The target is the nitrogen regulatory protein GlnK1.

Target sequence: MVAMKYVIAMIRPERLDAVKRELQKIEVSRLTVSSVSGYGAQKGYMEIYRAMEYDANLLEKIKIEIAVNDEFLEPTIEAIKTGAKGSDGYVGSGKIFVLPLENVIRIRTNETGPEAI

Starting binder sequence: GLTPLQQIAAKGPWKNKSEKDHIQIVHYVVEEFKKEFPDLKVNAALFVDKKTGRIIVVFASPDGEVFVAEIKQDGSYEFEYSPDITVIDIDNN

This is the structural model for those sequences.
């Protein structure tokens, strides 16, 4: 069984170019980019709920979506981490969600599964 | 009677709601999560797709338990236990 993963990264907009450059180094070039609103980073699980009341502003984020074969999962995660991190007091770099991906179908060729990535 | 979430939903689609309304939506859902899972400590993250208005809330515990709720346009939602989703905080490395 060949497993595929769907990677969703929510990152700061200013880090998009850096993330794309890191992904290019591992030859990951097929991605979807969209704009989303997200709640900013907070500390403590219960304190996060209260901080949402004090911080009424949603932060603008960029959503990156990438379908990968399992062998590329860890390199993709590391590329995103490296590109999304800032320096010196930079926080709220983002989150990565990794989901199982049941199937991929390339519409033009009708290829399915890992070969369609 | 209508829940607070259903009252907000009745006033128009999520994509047209203000940031204040989105925060109210999340706050309500977070409080409902705490009622259903009172002993589970979670970090909640809200995502609103600006194009479609789709609202997703992800609850993650330090132990790696993940729940996802899509808040439908009619105000309905369910907390779906999602053990196959991995959540990575980029700063925790």
């Amino acid at each position: 069984m060949v497993a595929m993963k769907y990677v969703i990264a929510m990152i700061r907009p200013e880090r998009l170019d850096a993330v794309k450059r890191e992904l290019q180094k591992i030859e990951v070039s097929r991605l979807t980019v969209s704009s989303v609103s997200g709640y900013g980073a907070q500390k403590g699980y219960m304190e996060i709920y209260r901080a949402m009341e004090y911080d009424a502003n949603l932060l603008e984020k960029i959503k990156i979506e990438i379908a990968v074969n399992d062998e590329f999962l860890e390199p993709t995660i590391e590329a995103i981490k490296t590109g999304a991190k800032g320096s010196d007091g930079y926080v709220g770099s983002g989150k990565i969600f990794v989901l199982p991906l049941e199937n991929v179908i390339r519409i033009r060729t009708n290829e399915t599964g890992p070969e369609a990535i | 009677g209508l829940t607070p979430l259903q009252q907000i939903a009745a006033k128009g689609p999520w994509k047209n709601k203000s940031e204040k309304d989105h925060i109210q939506i999340v706050h309500y859902v977070v409080e409902e999560f705490k009622k259903e899972f009172p002993d589970l400590k979670v970090n909640a993250a809200l995502f609103v797709d600006k194009k479609t208005g789709r609202i997703i809330v992800v609850f993650a515990s330090p132990d790696g338990e993940v729940f996802v709720a899509e808040i439908k346009q009619d105000g309905s939602y369910e907390f779906e236990y999602s053990p196959d989703i991995t959540v990575i905080d980029i700063d925790n490395n």

All structures and binding effects described here are computed predictions, not measurements.

Round 1. Binder loop residue I85 rests against target L99. What does the substitution I85N do?

Prediction: It ranks far worse than the starting design, so I85 stays. The variant cannot be placed on the target with confidence, which leaves its contacts unknown. A polar amide is probably a poor partner for the hydrophobic leucine.

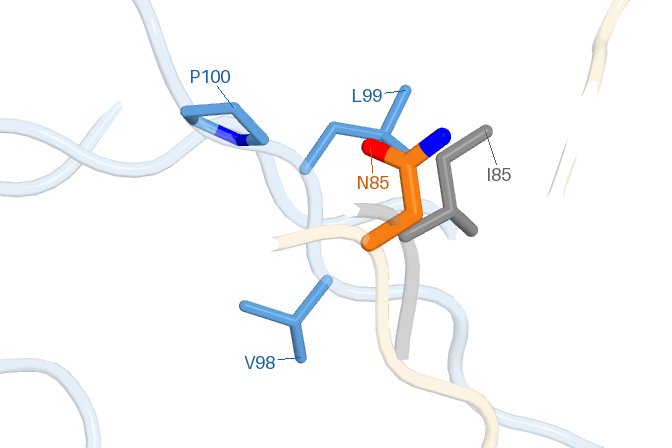
I85N near target V98, L99 and P100, with the old side chain in gray, the new one in orange and target residues in blue. In every panel, a dashed line is a polar contact in that particular model; only those that persist from model to model count as bonds in the text.

Round 2. F47, in the binder's first strand, lies against target M10 and F97. What follows when F47Y adds a hydroxyl to the ring?

Prediction: Predicted affinity increases greatly, and this becomes the best design so far. Y47 keeps both partners, and binder K50 gains a backbone hydrogen bond with target S35. Tyrosine may preserve the aromatic packing while settling the strand pairing, though the contacts show no direct role for its hydroxyl.

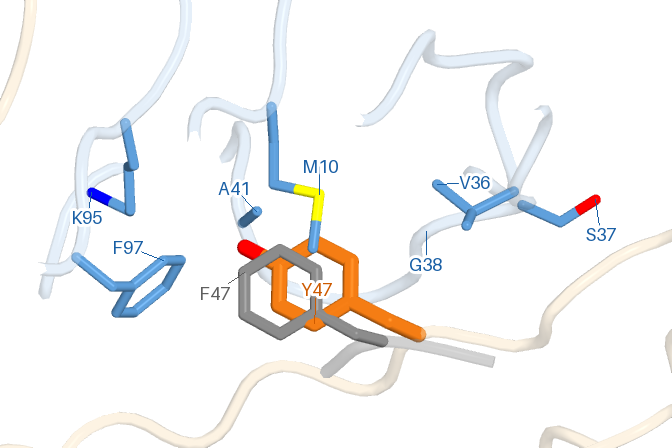
F47Y with target M10, V36, S37, G38, A41, K95 and F97.

Round 3. I23, in the binder's second helix, only grazes target Y39. Does shortening it with I23A matter?

Prediction: The variant ranks about level with the best design so far and is not kept. A23 just brushes target M52. The isoleucine seems to contribute little at this stage.

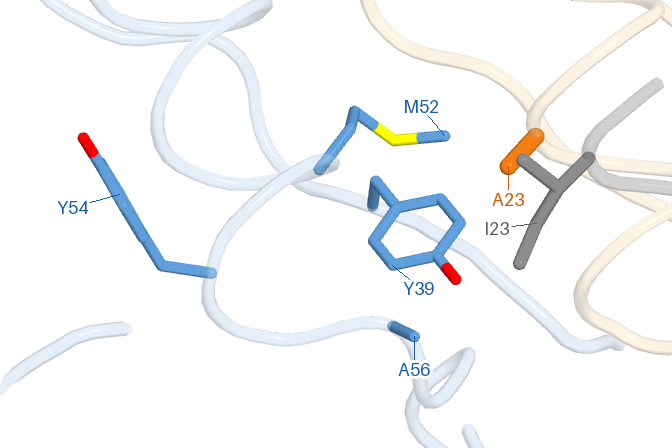
I23A with target Y39, M52, Y54 and A56.

Round 4. Binder E19, in the same helix, contacts L58 in a target loop. How does the shorter acid of E19D fare?

Prediction: It is predicted to improve binding and is carried forward. D19 lies against target N57 and L58 and hydrogen-bonds to the L58 backbone. Binder I23 also gains contact with target A51 and L58, and binder H27 with target M52. The shorter side chain likely places its carboxylate well for the backbone bond, seating the helix more closely.

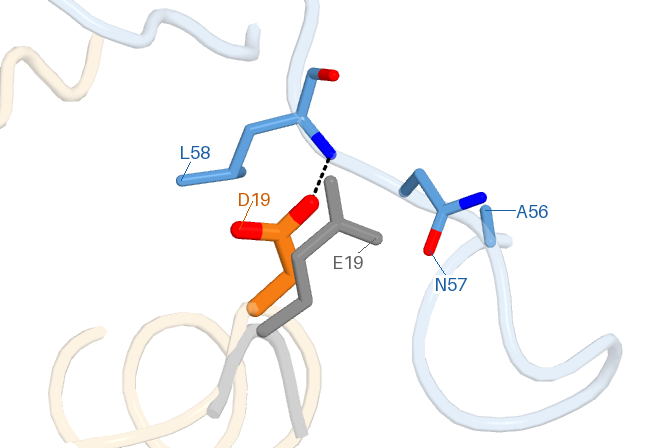
E19D with target A56, N57 and L58.

Round 5. Binder loop residue D84 sits against target P100. What happens when D84L makes it hydrophobic?

Prediction: Predicted affinity is essentially unchanged, and D84 stays. Leucine meets the same proline. Elsewhere, binder H27 gains contact with target I48, and binder A44 exchanges contact with target Y45 for a backbone hydrogen bond with target A41. The proline apparently accepts either neighbor.

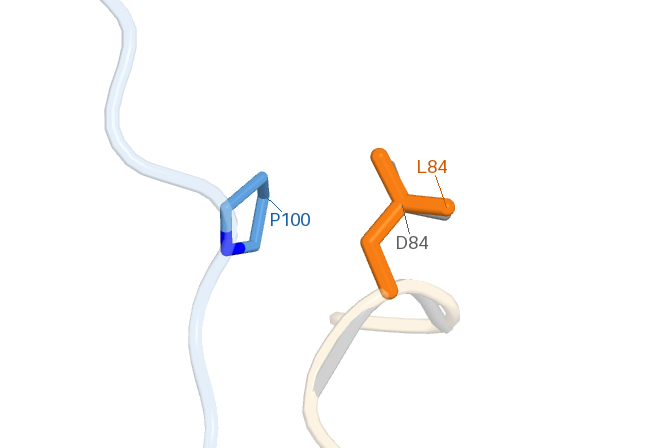
D84L beside target P100.

Round 6. The ring of binder Y47 lies on target M10 and F97. What does a small acid, Y47D, do in its place?

Prediction: It underperforms heavily in silico, so Y47 is retained. D47 still touches M10 and forms a salt bridge with target K63, but the F97 contact disappears, as do contacts elsewhere with target Y45, A51 and M52. The salt bridge appears unable to repay the loss of aromatic packing.

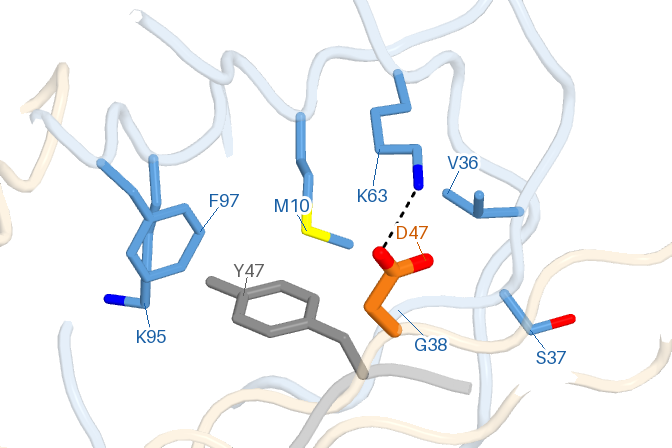
Y47D with target residues including M10, K63, K95 and F97.

Round 7. F33, in the binder's second helix, makes only glancing contact with target Y45. What comes of enlarging it with F33W?

Prediction: The substitution is predicted to impair binding severely and is dropped. No reliable arrangement of the complex emerges, so contacts cannot explain the result. One possibility is that the larger ring disturbs the binder's own packing.

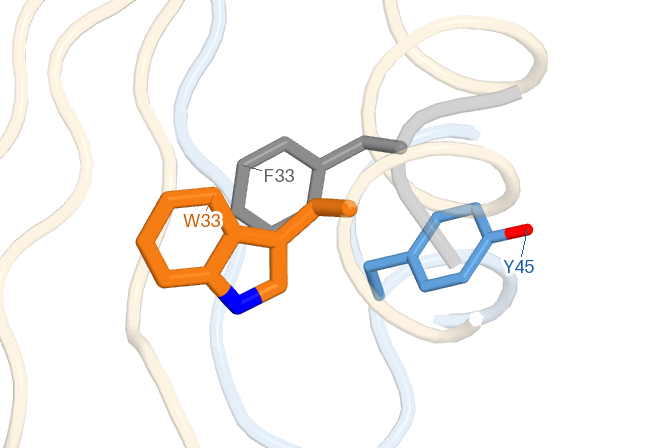
F33W beside target Y45.

Round 8. Binder V30, a helical turn away, rests on target Y45. How does V30W compare?

Prediction: It ties roughly with the best design so far by the score, and V30 stays. W30 spreads across target A41, G44, Y45 and I48. Other contacts shift, with binder I23 leaving target A51 and M52 and reaching A56. Gains and losses may cancel, so a wider footprint need not be an advantage.

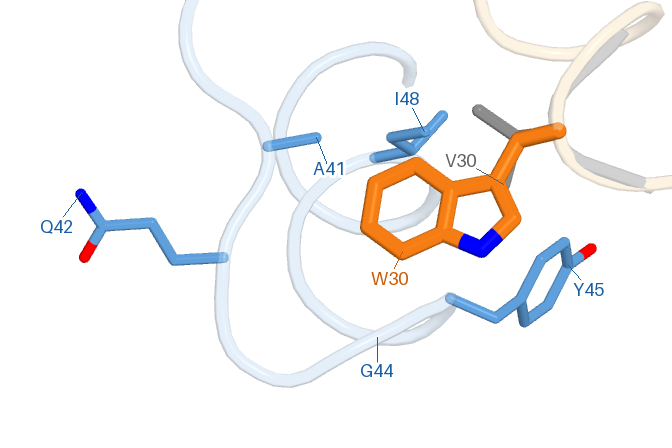
V30W with target A41, Q42, G44, Y45 and I48.

Round 9. Binder Q24, also in the second helix, lightly touches target M52. What is the effect of Q24V?

Prediction: It performs about the same in silico and is set aside. Valine also only skims M52, while binder contacts elsewhere with target Q42 and Y45 are lost and one with A56 appears. Position 24 is probably too peripheral for a hydrophobic group to gain much.

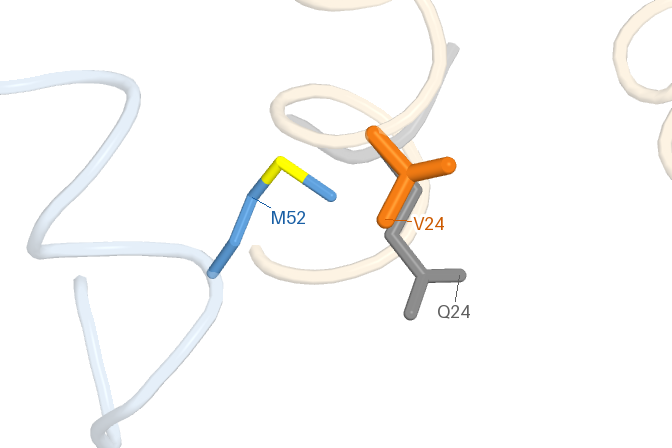
Q24V beside target M52.

Round 10. T86, in the binder's fourth strand, pairs backbone to backbone with target V98. What does T86M change?

Prediction: Predicted affinity holds about steady, and T86 remains. Methionine keeps the backbone hydrogen bond and adds packing against V98, while binder N43 loses its bond to the target Q42 backbone. The main contribution here likely comes from the backbone, which both residues supply.

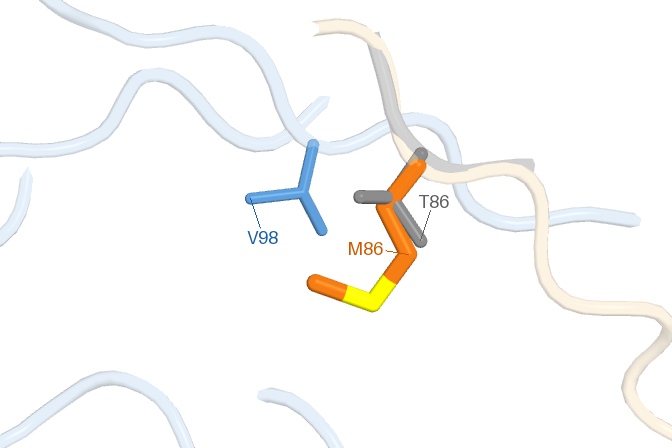
T86M beside target V98.

Round 11. Binder I23 now nestles against target A51, M52 and L58. How does the polar substitution I23N fare?

Prediction: It is inferior by the score, so I23 stays. N23 touches and hydrogen-bonds to target Y39 but gives up isoleucine's partners. Some binder contacts with target Y45 and Q42 also vanish. The new bond probably does not cover the cost of drawing an amide out of water into a largely nonpolar patch.

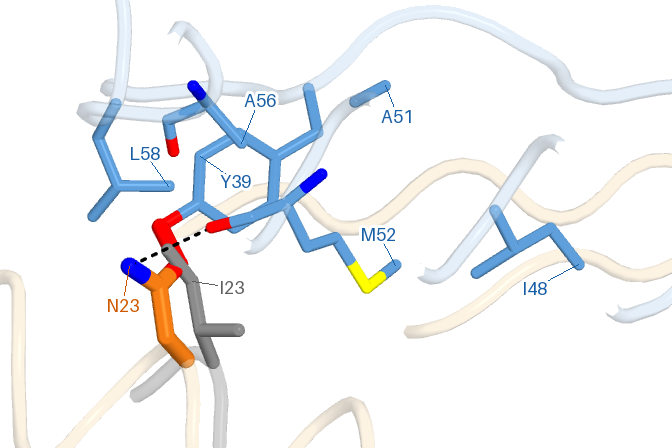
I23N with target Y39, I48, A51, M52, A56 and L58.

Round 12. Binder Q24 still has only a faint contact with target M52. What does isoleucine, Q24I, do there?

Prediction: The ranking hardly moves, and Q24 is kept. I24 engages M52 no more than glutamine does, and binder N43 loses its hold on target Q42. Together with Q24V, this suggests a tolerant position at the rim of the interface.

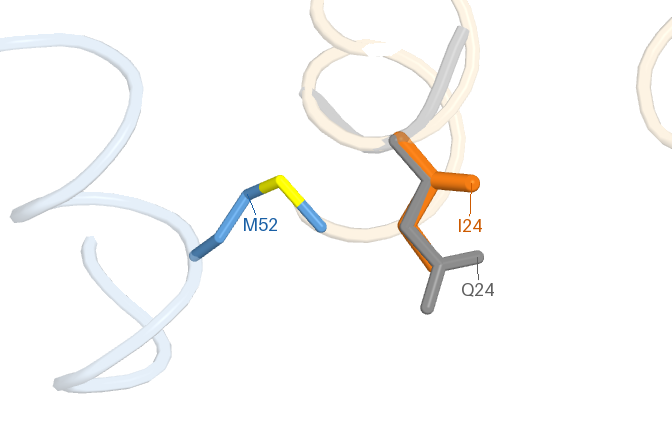
Q24I beside target M52.

Round 13. Binder Y47 contacts target M10 and F97. What happens with an uncharged polar replacement, Y47Q?

Prediction: Predicted affinity decreases sharply, and tyrosine stays. Q47 reaches M10 but not F97, and binder A44 loses contact with target Y45. Since aspartate and glutamine both lose F97 and both rank far lower, the missing ring is a likelier cause than charge alone.

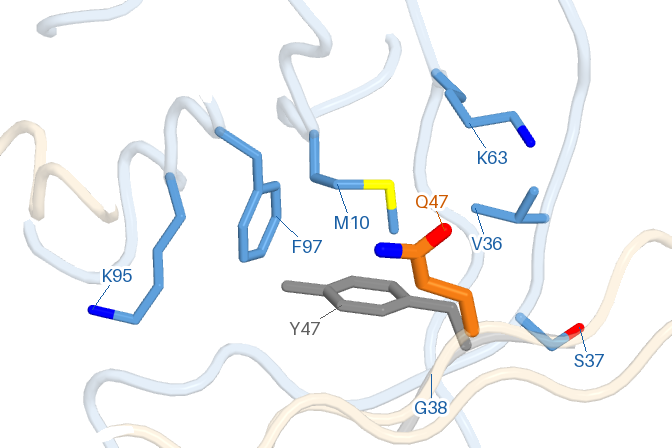
Y47Q with target residues including M10, K63, K95 and F97.

Round 14. E31, in the binder's second helix, touches target Y49 and hydrogen-bonds to it. What results from E31F?

Prediction: The variant is comparable by the score and is not adopted. F31 makes no lasting contact with the target, and binder V42 and A44 lose touch with target Y45. The bond to Y49 seems to be worth little, perhaps because water can replace it.

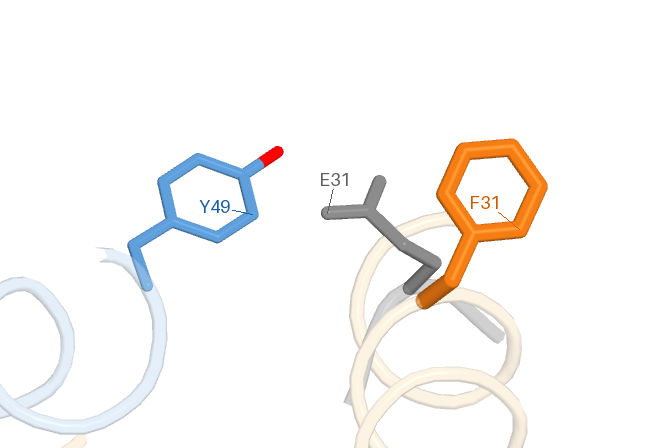
E31F beside target Y49.

Round 15. With binder E31 still bonded to target Y49, how does the polar ring of E31H compare?

Prediction: It ranks about the same as the best design so far, so E31 remains. Histidine also finds no stable partner on the target. Binder H22 gains contact with target L58, and binder D89 loses a hydrogen bond to target Q42. This supports the idea that the contact from position 31 is dispensable.

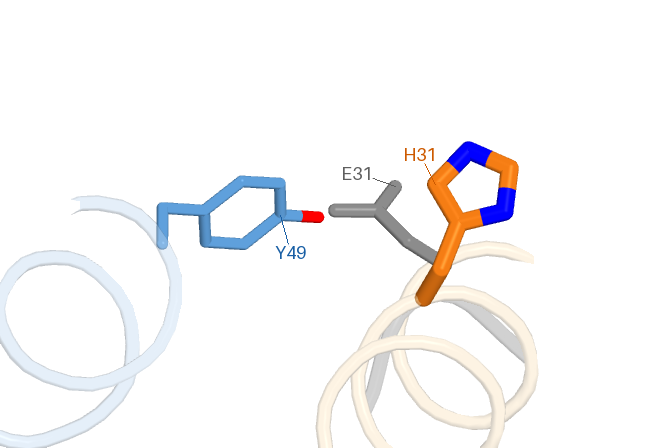
E31H beside target Y49.

Round 16. N43, in the binder's first strand, lies against target Q42 and hydrogen-bonds to its backbone. What does adding a negative charge with N43D do?

Prediction: It outperforms the best design so far in silico and takes its place. D43 hydrogen-bonds to the backbone of target K43, G44 and Y45 and rests against K43. Binder H27 gains contact with target I48, and binder A45 with target K95. Target G44 and Y45 lie at the start of a helix, where free backbone NH groups typically welcome a carboxylate, so D43 plausibly acts as a cap.

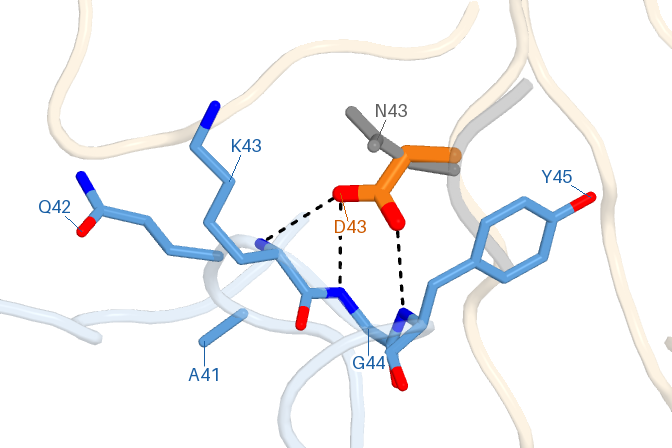
N43D with target A41, Q42, K43, G44 and Y45.

Round 17. Binder I23 at this point contacts target Y39, A51, M52 and L58. What is the effect of the much larger I23W?

Prediction: It ranks worse, and I23 is retained. W23 keeps those partners, adds target I48 and hydrogen-bonds to the target A56 backbone. Despite some gains elsewhere, binder H27 loses target I48, and binder D43 loses its packing against target K43 and its bond to the Y45 backbone. The bulky ring may push neighboring parts of the interface out of their preferred fit.

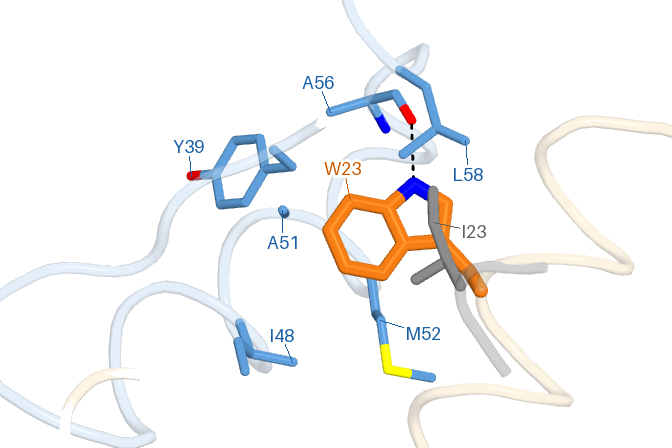
I23W with target Y39, I48, A51, M52, A56 and L58.

Round 18. Binder D43 touches target K43 and bonds to the backbone of K43, G44 and Y45. Does lengthening it with D43E matter?

Prediction: Predicted affinity is about the same, and D43 stays. E43 lies against target Q42 and keeps the bond to the G44 backbone. The similar standing of the two acids suggests that negative charge here matters more than the exact hydrogen-bond pattern.

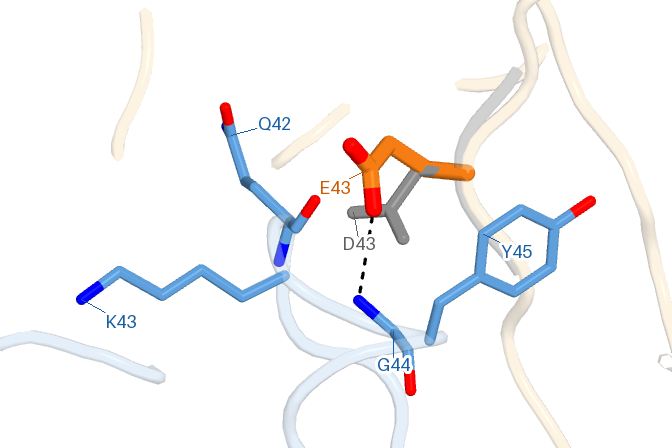
D43E with target Q42, K43, G44 and Y45.

The best design overall carries F47Y, E19D and N43D. It ranks far better than the starting design, and its interface is predicted with confidence.

Final binder sequence: GLTPLQQIAAKGPWKNKSDKDHIQIVHYVVEEFKKEFPDLKVDAALYVDKKTGRIIVVFASPDGEVFVAEIKQDGSYEFEYSPDITVIDIDNN

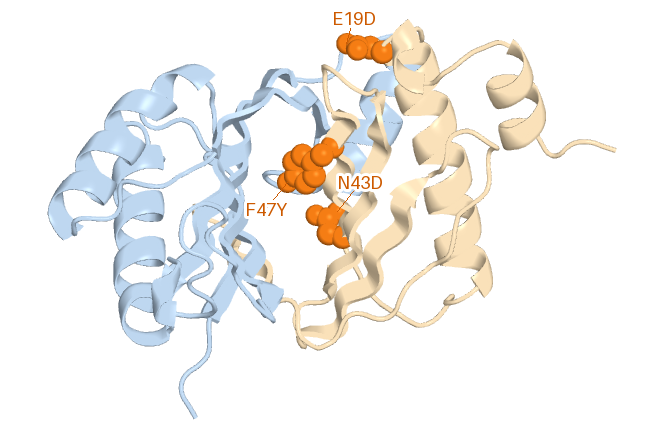
The whole final complex, with the target in pale blue, the binder in pale orange and the side chains changed by E19D, N43D and F47Y as orange spheres.

Against GlnK1, the predictions favor a binder that pairs its backbone with the target's strands. Binder L46, V48 and K50 pair with target Y39, S37 and S35, while binder T86, I88 and I90 pair with target V98, I96 and G94. Alongside them, binder D89 forms a salt bridge with target K95, and binder D91 hydrogen-bonds to target G92 and S93. Of these binder positions only 86 is varied, so the importance of the others is inferred from the modelled structure.

The clearest side-chain preference is for an aromatic ring at binder position 47, against target M10 and F97, with tyrosine the best of those tried. The predictions also favor acids that can reach the target backbone: aspartate at binder position 19 for target L58, and aspartate or glutamate at binder position 43 for the helix beginning at target G44. Isoleucine suits binder position 85 beside target L99, and a nonpolar residue of modest size suits binder position 23 near target M52.

The binder substitutions to avoid are a nonaromatic polar residue at 47, asparagine at 23 or 85, and tryptophan at 23 or 33. Those tried at 24, 30, 31, 84 and 86 make little predicted difference, even when they add contact with the target.